Biochemist: What is the target, and where does the binder sit?

Structural biologist: It is a DUF4468 domain-containing protein from an Acidobacteriota bacterium, possibly just one domain of it. The site is a patch of strands and adjoining loops.

Biochemist: The target sequence is: MLPYVISSLLWAQDPQANLPSTISPTIRELWDKKDVWLLKRVQAVGSIVGSKLITVATVRVTEESTMIQGIALILDEDDQYLFSIDEANEYLKKLSFLSTKLTNPMSSEETYTFTSENGIRIVYSPKGTSSFIELNNIKLTQRQLADLIKLFEKALNAKKSS

The starting 81-residue minibinder is: SEAELERRVYSDLSALAARVRSEEELREFAAEVARRLRPLEGVTVIGQVTQTGESVTFPAAQVTDEEAYRLARIVARLANR

The predicted pose of the binder on its target:
Amino acid sequence: MLPYVISSLLWAQDPQANLPSTISPTIRELWDKKDVWLLKRVQAVGSIVGSKLITVATVRVTEESTMIQGIALILDEDDQYLFSIDEANEYLKKLSFLSTKLTNPMSSEETYTFTSENGIRIVYSPKGTSSFIELNNIKLTQRQLADLIKLFEKALNAKKSS
Amino acid sequence: SEAELERRVYSDLSALAARVRSEEELREFAAEVARRLRPLEGVTVIGQVTQTGESVTFPAAQVTDEEAYRLARIVARLANR
């Protein structure tokens, strides 16, 4: 049974239609803060197996008169990190950036840390040819990061089709 | 569509919940909750009320009578806040 994250898109009243500040920490943390009932559909898109299982899924949450759609990154079946569609697109840019650093590991001695609004963290640690990426302390190879990027792209494309 | 069915079930149950006044009505509502959730293949139901500490999580299509009752209580409380 996968953990669930309650996510709400707060529609801004401004003419610019600013997307609401998102996203929630793990399901447990969000659950403790909210009085709610919801219907949640999670559809796994694929997984990669590092030191722990990492699954990318599409999510639809029905709450009141709204239907919230997103992408979930699920770690080890207990922790679920929900991205809005816009956040997932932005996260994809960060993953792609880090992929380029792994391709050219001798070109940089900088550590890069990106912490998403939903609390998931990814870190590039430069060590010459031994440079590496950690997603919430799960080390990813260059191939695994490339696969993660493909899974995010696949999930985003599935949302366009629905 | 799946999405429209999900939205309809949510709306209808929320509206019914607002009319629950007694334990007998709650039991009747719980039966309706079970009937409306069972067609929802692949959907998980989640409910929580922090004031009472009540919570429930279950697959809609396999809802038990006890789970339906627990959700009915949560939904009724949310509707009457």
């Amino acid at each position: 049974m996968l953990p669930y994250v309650i996510s709400s898109l707060l529609w801004a009243q401004d003419p610019q239609a600013n997307l609401p500040s998102t996203i929630s920490p793990t399901i447990r943390e969000l659950w403790d803060k909210k009085d709610v009932w919801l219907l949640k559909r999670v559809q796994a898109v694929g997984s990669i197996v590092g030191s722990k299982l990492i699954t990318v899924a599409t999510v639809r949450v029905t709450e009141e008169s709204t239907m919230i759609q997103g992408i979930a990154l699920i770690l080890d079946e207990d922790d679920q990190y929900l991205f809005s569609i816009d956040e997932a697109n932005e996260y994809l840019k960060k993953l792609s950036f880090l992929s380029t650093k792994l391709t050219n590991p001798m070109s940089s001695e900088e550590t890069y840390t990106f912490t998403s609004e939903n609390g998931i963290r990814i870190v590039y640690s430069p060590k010459g040819t031994s440079s590496f990426i950690e997603l919430n302390n799960i080390k990813l190879t260059q191939r695994q990061l490339a696969d993660l990027i493909k899974l995010f792209e696949k999930a985003l494309n599935a949302k366009k089709s629905s | 569509s799946e999405a429209e069915l999900e939205r309809r079930v949510y709306s209808d149950l929320s509206a019914l919940a607002a009319r629950v006044r007694s334990e007998e009505e709650l039991r009747e509502f719980a039966a309706e909750v079970a009937r409306r959730l069972r067609p929802l293949e692949g959907v998980t139901v989640i409910g929580q009320v922090t004031q009472t500490g009540e919570s429930v999580t279950f697959p809609a299509a396999q809802v038990t009578d006890e789970e339906a009752y627990r959700l009915a209580r949560i939904v009724a409380r949310l509707a009457n806040r």

How do they meet?

Structural biologist: The binder's first strand pairs with the target's backbone at V36, L38 and K40. Its first helix reaches target R41 and R60, and its first and third helices both touch target W37. All structures and effects on binding here come from computation, not experiment. Each variant is compared with the baseline, the best design so far.

Biochemist: Take E2R. In the binder's first helix, E2 packs against target R41 and forms salt bridges with R41 and R60.

Structural biologist: It ranks about the same, so the baseline stays. The salt bridges go, and R2 puts a positive charge near R41. Perhaps the frayed start of a helix can absorb that mismatch.

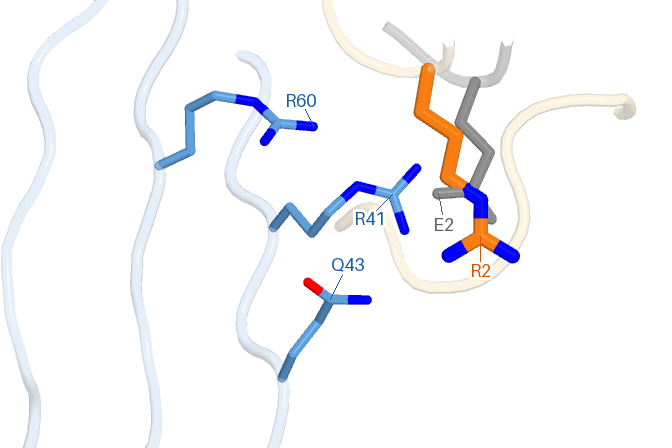
E2R beside target R41, Q43 and R60, with the old side chain gray, the new one orange and target residues blue. Dashes in these pictures mark polar contacts in a single prediction; the description keeps to bonds found in a majority of the models.

Biochemist: What about L13N+T50N+L78G? Helical L13 touches target W37, and helical L78 touches D35, V36 and W37. Loop residue T50 rests on target K34 and hydrogen-bonds to D35.

Structural biologist: That is expected to be a weaker binder. N13 still touches W37, but N50 loses the side-chain bond to D35, and G78 makes no lasting contact. Less hydrophobic cover and less hydrogen bonding could both contribute.

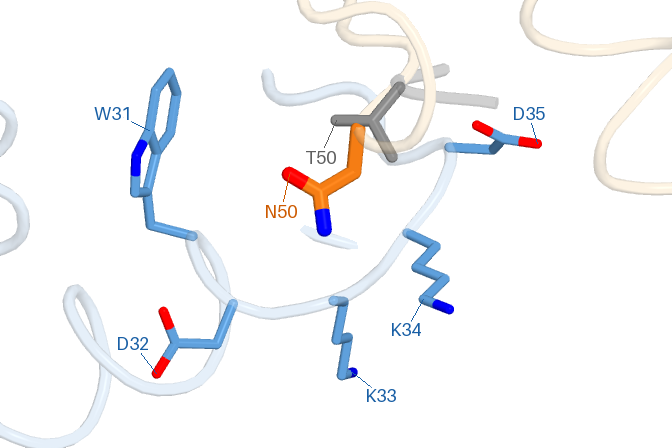
T50N near target K33, K34 and D35.

Biochemist: And L71E? L71, in the third helix, lies against target W37.

Structural biologist: It ranks far worse. E71 loses that contact, and binder Y10 loses a hydrogen bond to W37. New contacts appear at target L38 and D35, but a carboxylate probably substitutes poorly for leucine beside an indole ring.

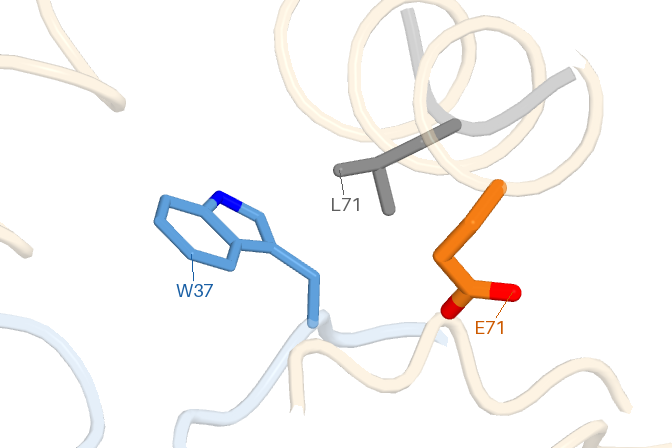
L71E beside target W37.

Biochemist: Consider E41P+V49F+V75A. The loop backbone at E41 hydrogen-bonds to target R41, strand residue V49 grazes D35, and helical V75 touches W37.

Structural biologist: This variant is expected to be a stronger binder and becomes the baseline. All three positions keep their contacts, while binder L78 leaves W37 and binder Q48 loses a bond to target K34. The contacts don't explain the gain. Proline might stiffen the loop, but no swap can be credited alone.

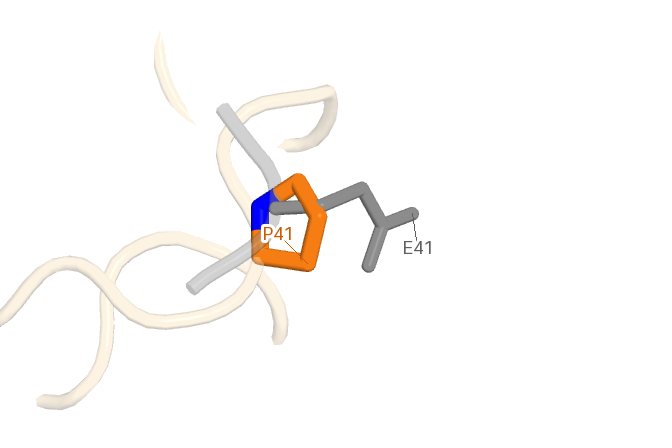
E41P, with no target residue close enough to be drawn.

Biochemist: What does V43W do? That loop valine packs against target L39 and R41.

Structural biologist: The variant ranks worse. W43 touches the same residues, but binder E2 loses its packing on R41, and binder A3 leaves target R60 and M67. The larger ring may nudge the first helix away.

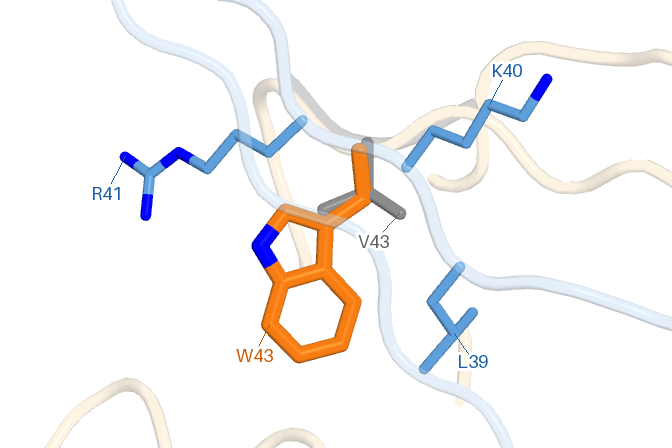
V43W near target L39, K40 and R41.

Biochemist: How does L71E fare on this baseline, where L71 still touches target W37?

Structural biologist: Again it ranks far worse, and this time no reliable bound arrangement emerges. That supports the inference that charge is unwelcome here.

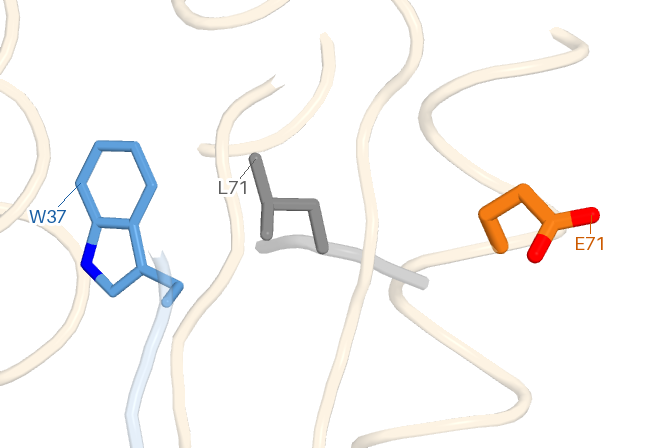
L71E overlaid on the baseline's pose, beside target W37.

Biochemist: Then I46D. This strand isoleucine pairs its backbone with target L38 and lies against K40.

Structural biologist: It ranks better and joins the baseline. D46 keeps both interactions and adds a salt bridge to K40, the likely benefit: a lysine offers a charged tip as well as a greasy stem. Nearby, binder Q48 shifts its backbone pairing from target V36 to D35, and binder F49 settles against both. Binder A75 leaves target W37, and binder L78 leaves D35.

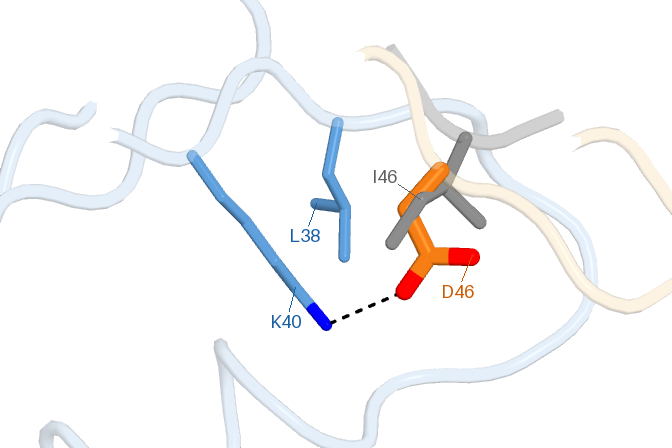
I46D near target L38 and K40, with the old binder overlaid on the new pose.

Biochemist: And L40K? The binder's L40, in a loop, only brushes target L39.

Structural biologist: It is expected to be a much weaker binder, and its placement is uncertain. So light a contact doesn't explain that; the leucine may support the binder's own fold.

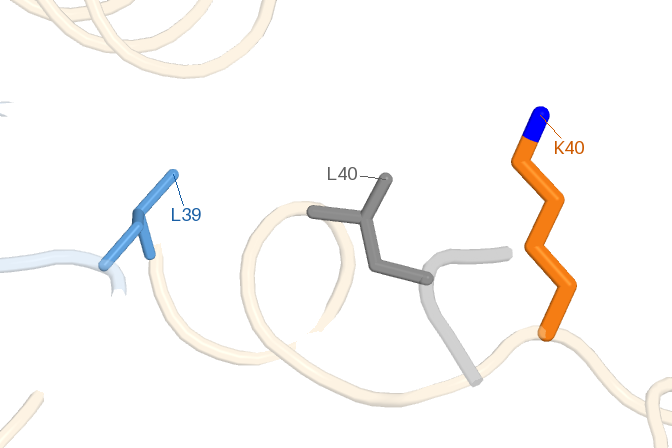
L40K overlaid on the baseline's pose, near target L39.

Biochemist: What about E6A? In the first helix, E6 forms salt bridges with target R41 and R60.

Structural biologist: That ranks far worse. A6 merely grazes target L39 and T62, and binder Y10 loses a hydrogen bond to W37. Despite small gains elsewhere, losing the acid seems costly. E6 apparently matters more to these arginines than E2 does.

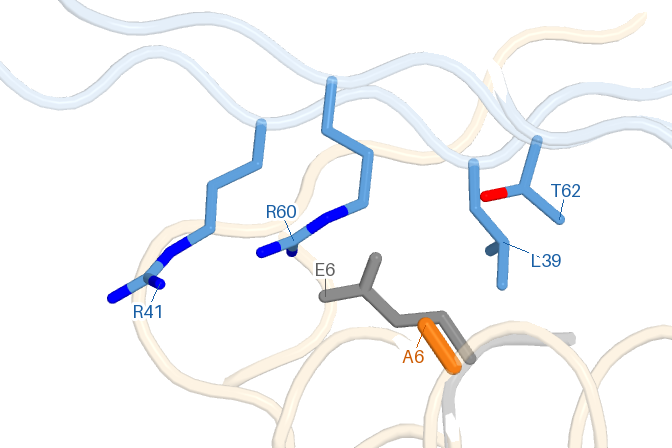
E6A near target L39, R41, R60 and T62.

Biochemist: Take E2R+Y10P+R19I, all in the first helix. E2 pairs with those arginines, and R19 has no stable target contact. Y10 hydrogen-bonds to target W37, backbone included, and packs against W37, L39, T62, E63 and E64.

Structural biologist: The variant ranks far worse, with no dependable model of the complex. E2R alone was tolerated earlier, so I suspect Y10P, which removes a well-connected ring and puts proline mid-helix. R19I could contribute too.

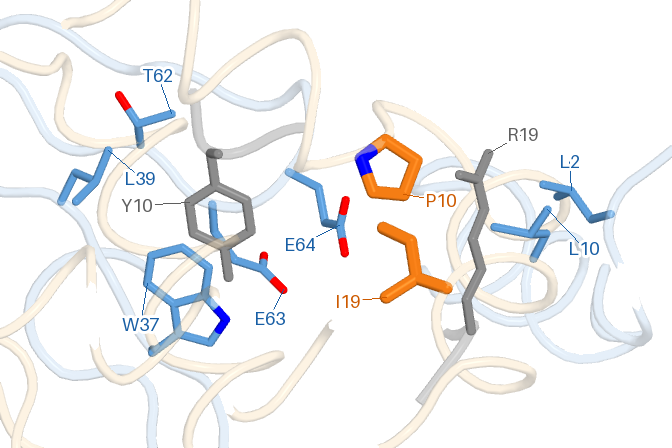
Y10P and R19I overlaid on the baseline's pose, with target residues including W37, L39, T62 and E64.

Biochemist: How about E6M+Y10F+S14T? E6 and Y10 have the contacts we just covered, and S14, further along the helix, skims target W37 and E64.

Structural biologist: It is expected to be a weaker binder. M6 packs against target L39, R41 and R60 but cannot form salt bridges. F10 keeps most of the packing but loses the hydrogen bonds to W37, which T14 just brushes. Packing alone seems not to replace the polar interactions, though the swaps' effects can't be separated.

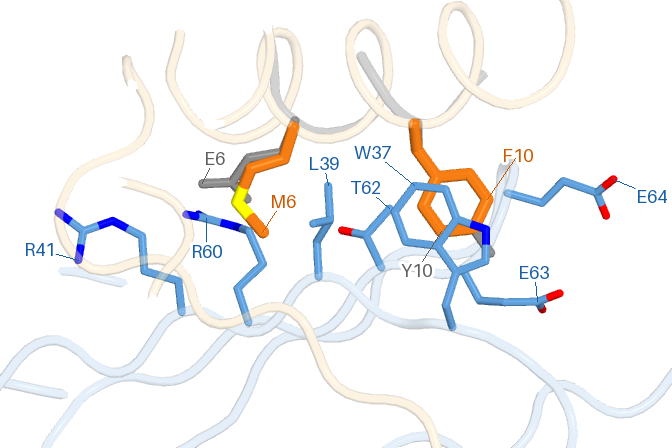
Y10F and E6M near target W37, L39, R41, R60 and E64.

Biochemist: And R21Y+F49I+Q51N? Loop residue R21 has no lasting target contact, F49 lies against target D35, V36 and W37, and loop residue Q51 grazes D35.

Structural biologist: That ranks far worse and cannot be placed with confidence. Losing the broad ring at position 49 is a plausible cause, but that swap isn't isolated.

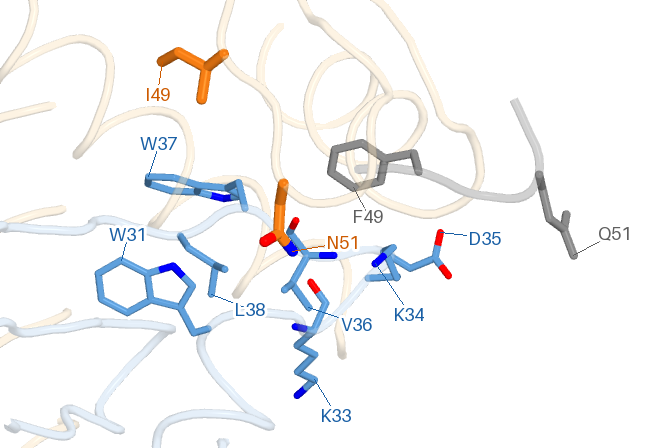
F49I and Q51N overlaid on the baseline's pose, near target D35, V36 and W37.

Biochemist: Consider E2W+E6P+R21M. Both glutamates pair with target R41 and R60, while R21 makes no stable contact.

Structural biologist: This is expected to be a much weaker binder, with no trustworthy pose. Both acids are gone, and proline may distort the helix. That fits E6A, although the other swaps may share the blame.

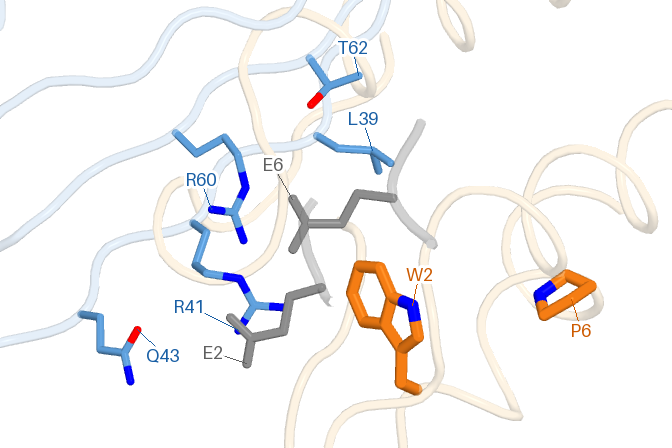
E6P and E2W overlaid on the baseline's pose, near target L39, R41 and R60.

Biochemist: What does R7F do? In this baseline, the first helix's R7 only skims target T62, E64, S65 and M67.

Structural biologist: It ranks far worse, and the bound arrangement is unresolved. The light contacts offer little explanation. A rigid ring may fit poorly where a flexible chain can bend aside.

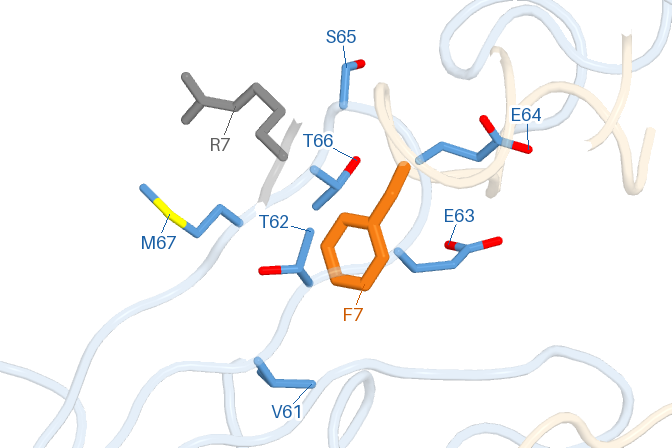
R7F overlaid on the baseline's pose, near target T62, E64, S65 and M67.

Biochemist: And A18Y+L71M+N80M? Of these helical positions, only L71 steadily touches the target, at W37.

Structural biologist: The variant ranks far worse, again without a reliable pose. Position 71 may need leucine's shape as well as its hydrophobicity, but the other swaps could be responsible.

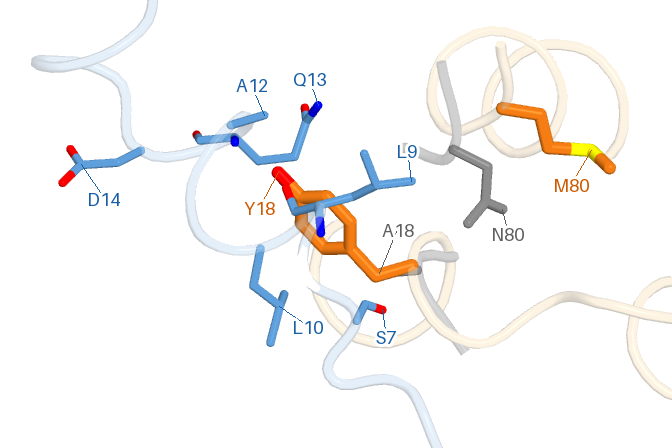
A18Y and N80M overlaid on the baseline's pose, with target residues including L9, L10 and Q13.

Biochemist: What about A3K? Early in the first helix, A3 rests against target R60 and M67.

Structural biologist: Its rank is essentially unchanged, so the baseline stays. K3 keeps both contacts, although binder Y10 loses a hydrogen bond to W37. Lysine can probably pack with its stem while pointing its charge toward water.

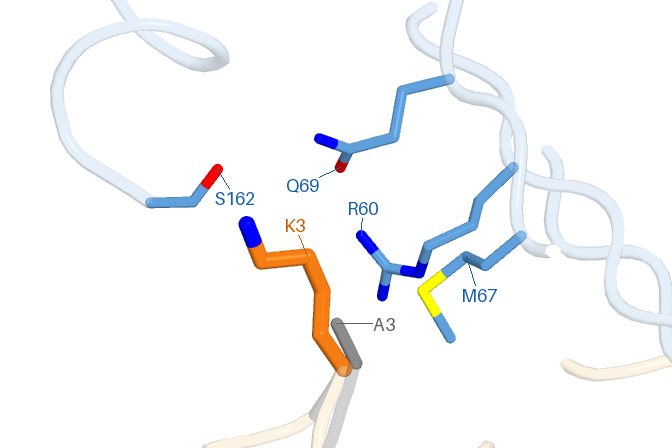
A3K near target R60, M67 and Q69.

Biochemist: Take R7L+G47A+N80R. R7 skims the target around S65 and M67, strand residue G47 grazes V36 and W37, and N80 has no stable contact.

Structural biologist: It ranks about level and is not carried forward. L7 packs against S65 and M67, A47 and binder A75 touch W37, and R80 makes no lasting contact. Binder F49 loses V36, so gains and losses may cancel. In this combination, at least, position 7 can do without arginine.

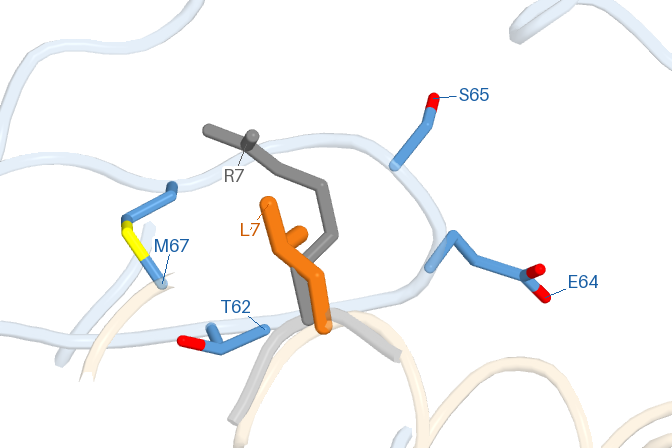
R7L near target T62, E64, S65 and M67.

Biochemist: Which design is best overall?

Structural biologist: The one carrying E41P+V49F+V75A+I46D. It ranks far better than the start, and its predicted interface is confident.

Its sequence is: SEAELERRVYSDLSALAARVRSEEELREFAAEVARRLRPLPGVTVDGQFTQTGESVTFPAAQVTDEEAYRLARIAARLANR

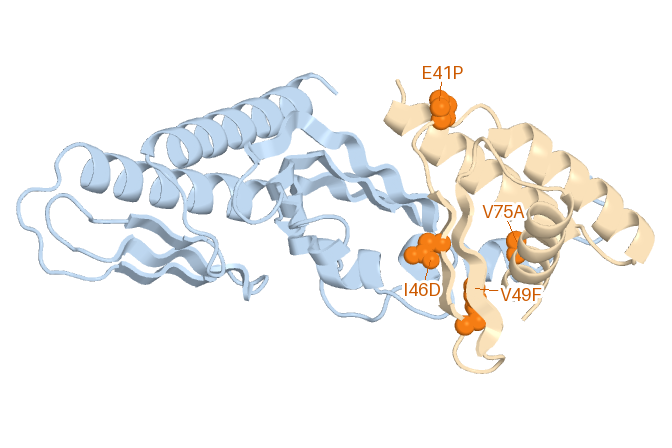
The final complex, with the target pale blue, the binder pale orange and side chains that differ from the start as orange spheres.

Biochemist: So what does this target want from a binder?

Structural biologist: The predictions favor a strand whose residues T44, D46 and Q48 pair with the target's backbone at K40, L38 and D35. They favor acids facing the target's positive charges, at binder position 46 for K40 and position 6 for R41 and R60. Around target W37, they favor leucine at binder position 71 and, on evidence from combined swaps, tyrosine at 10 for packing and hydrogen bonding, and phenylalanine at 49. Binder L13 and T50 also contribute contacts, at W37 and D35, while positions 2 and 3 look tolerant.

They disfavor glutamate at binder position 71, lysine at 40, large rings at 7 or 43, loss of the acid at 6, and probably proline within the first helix.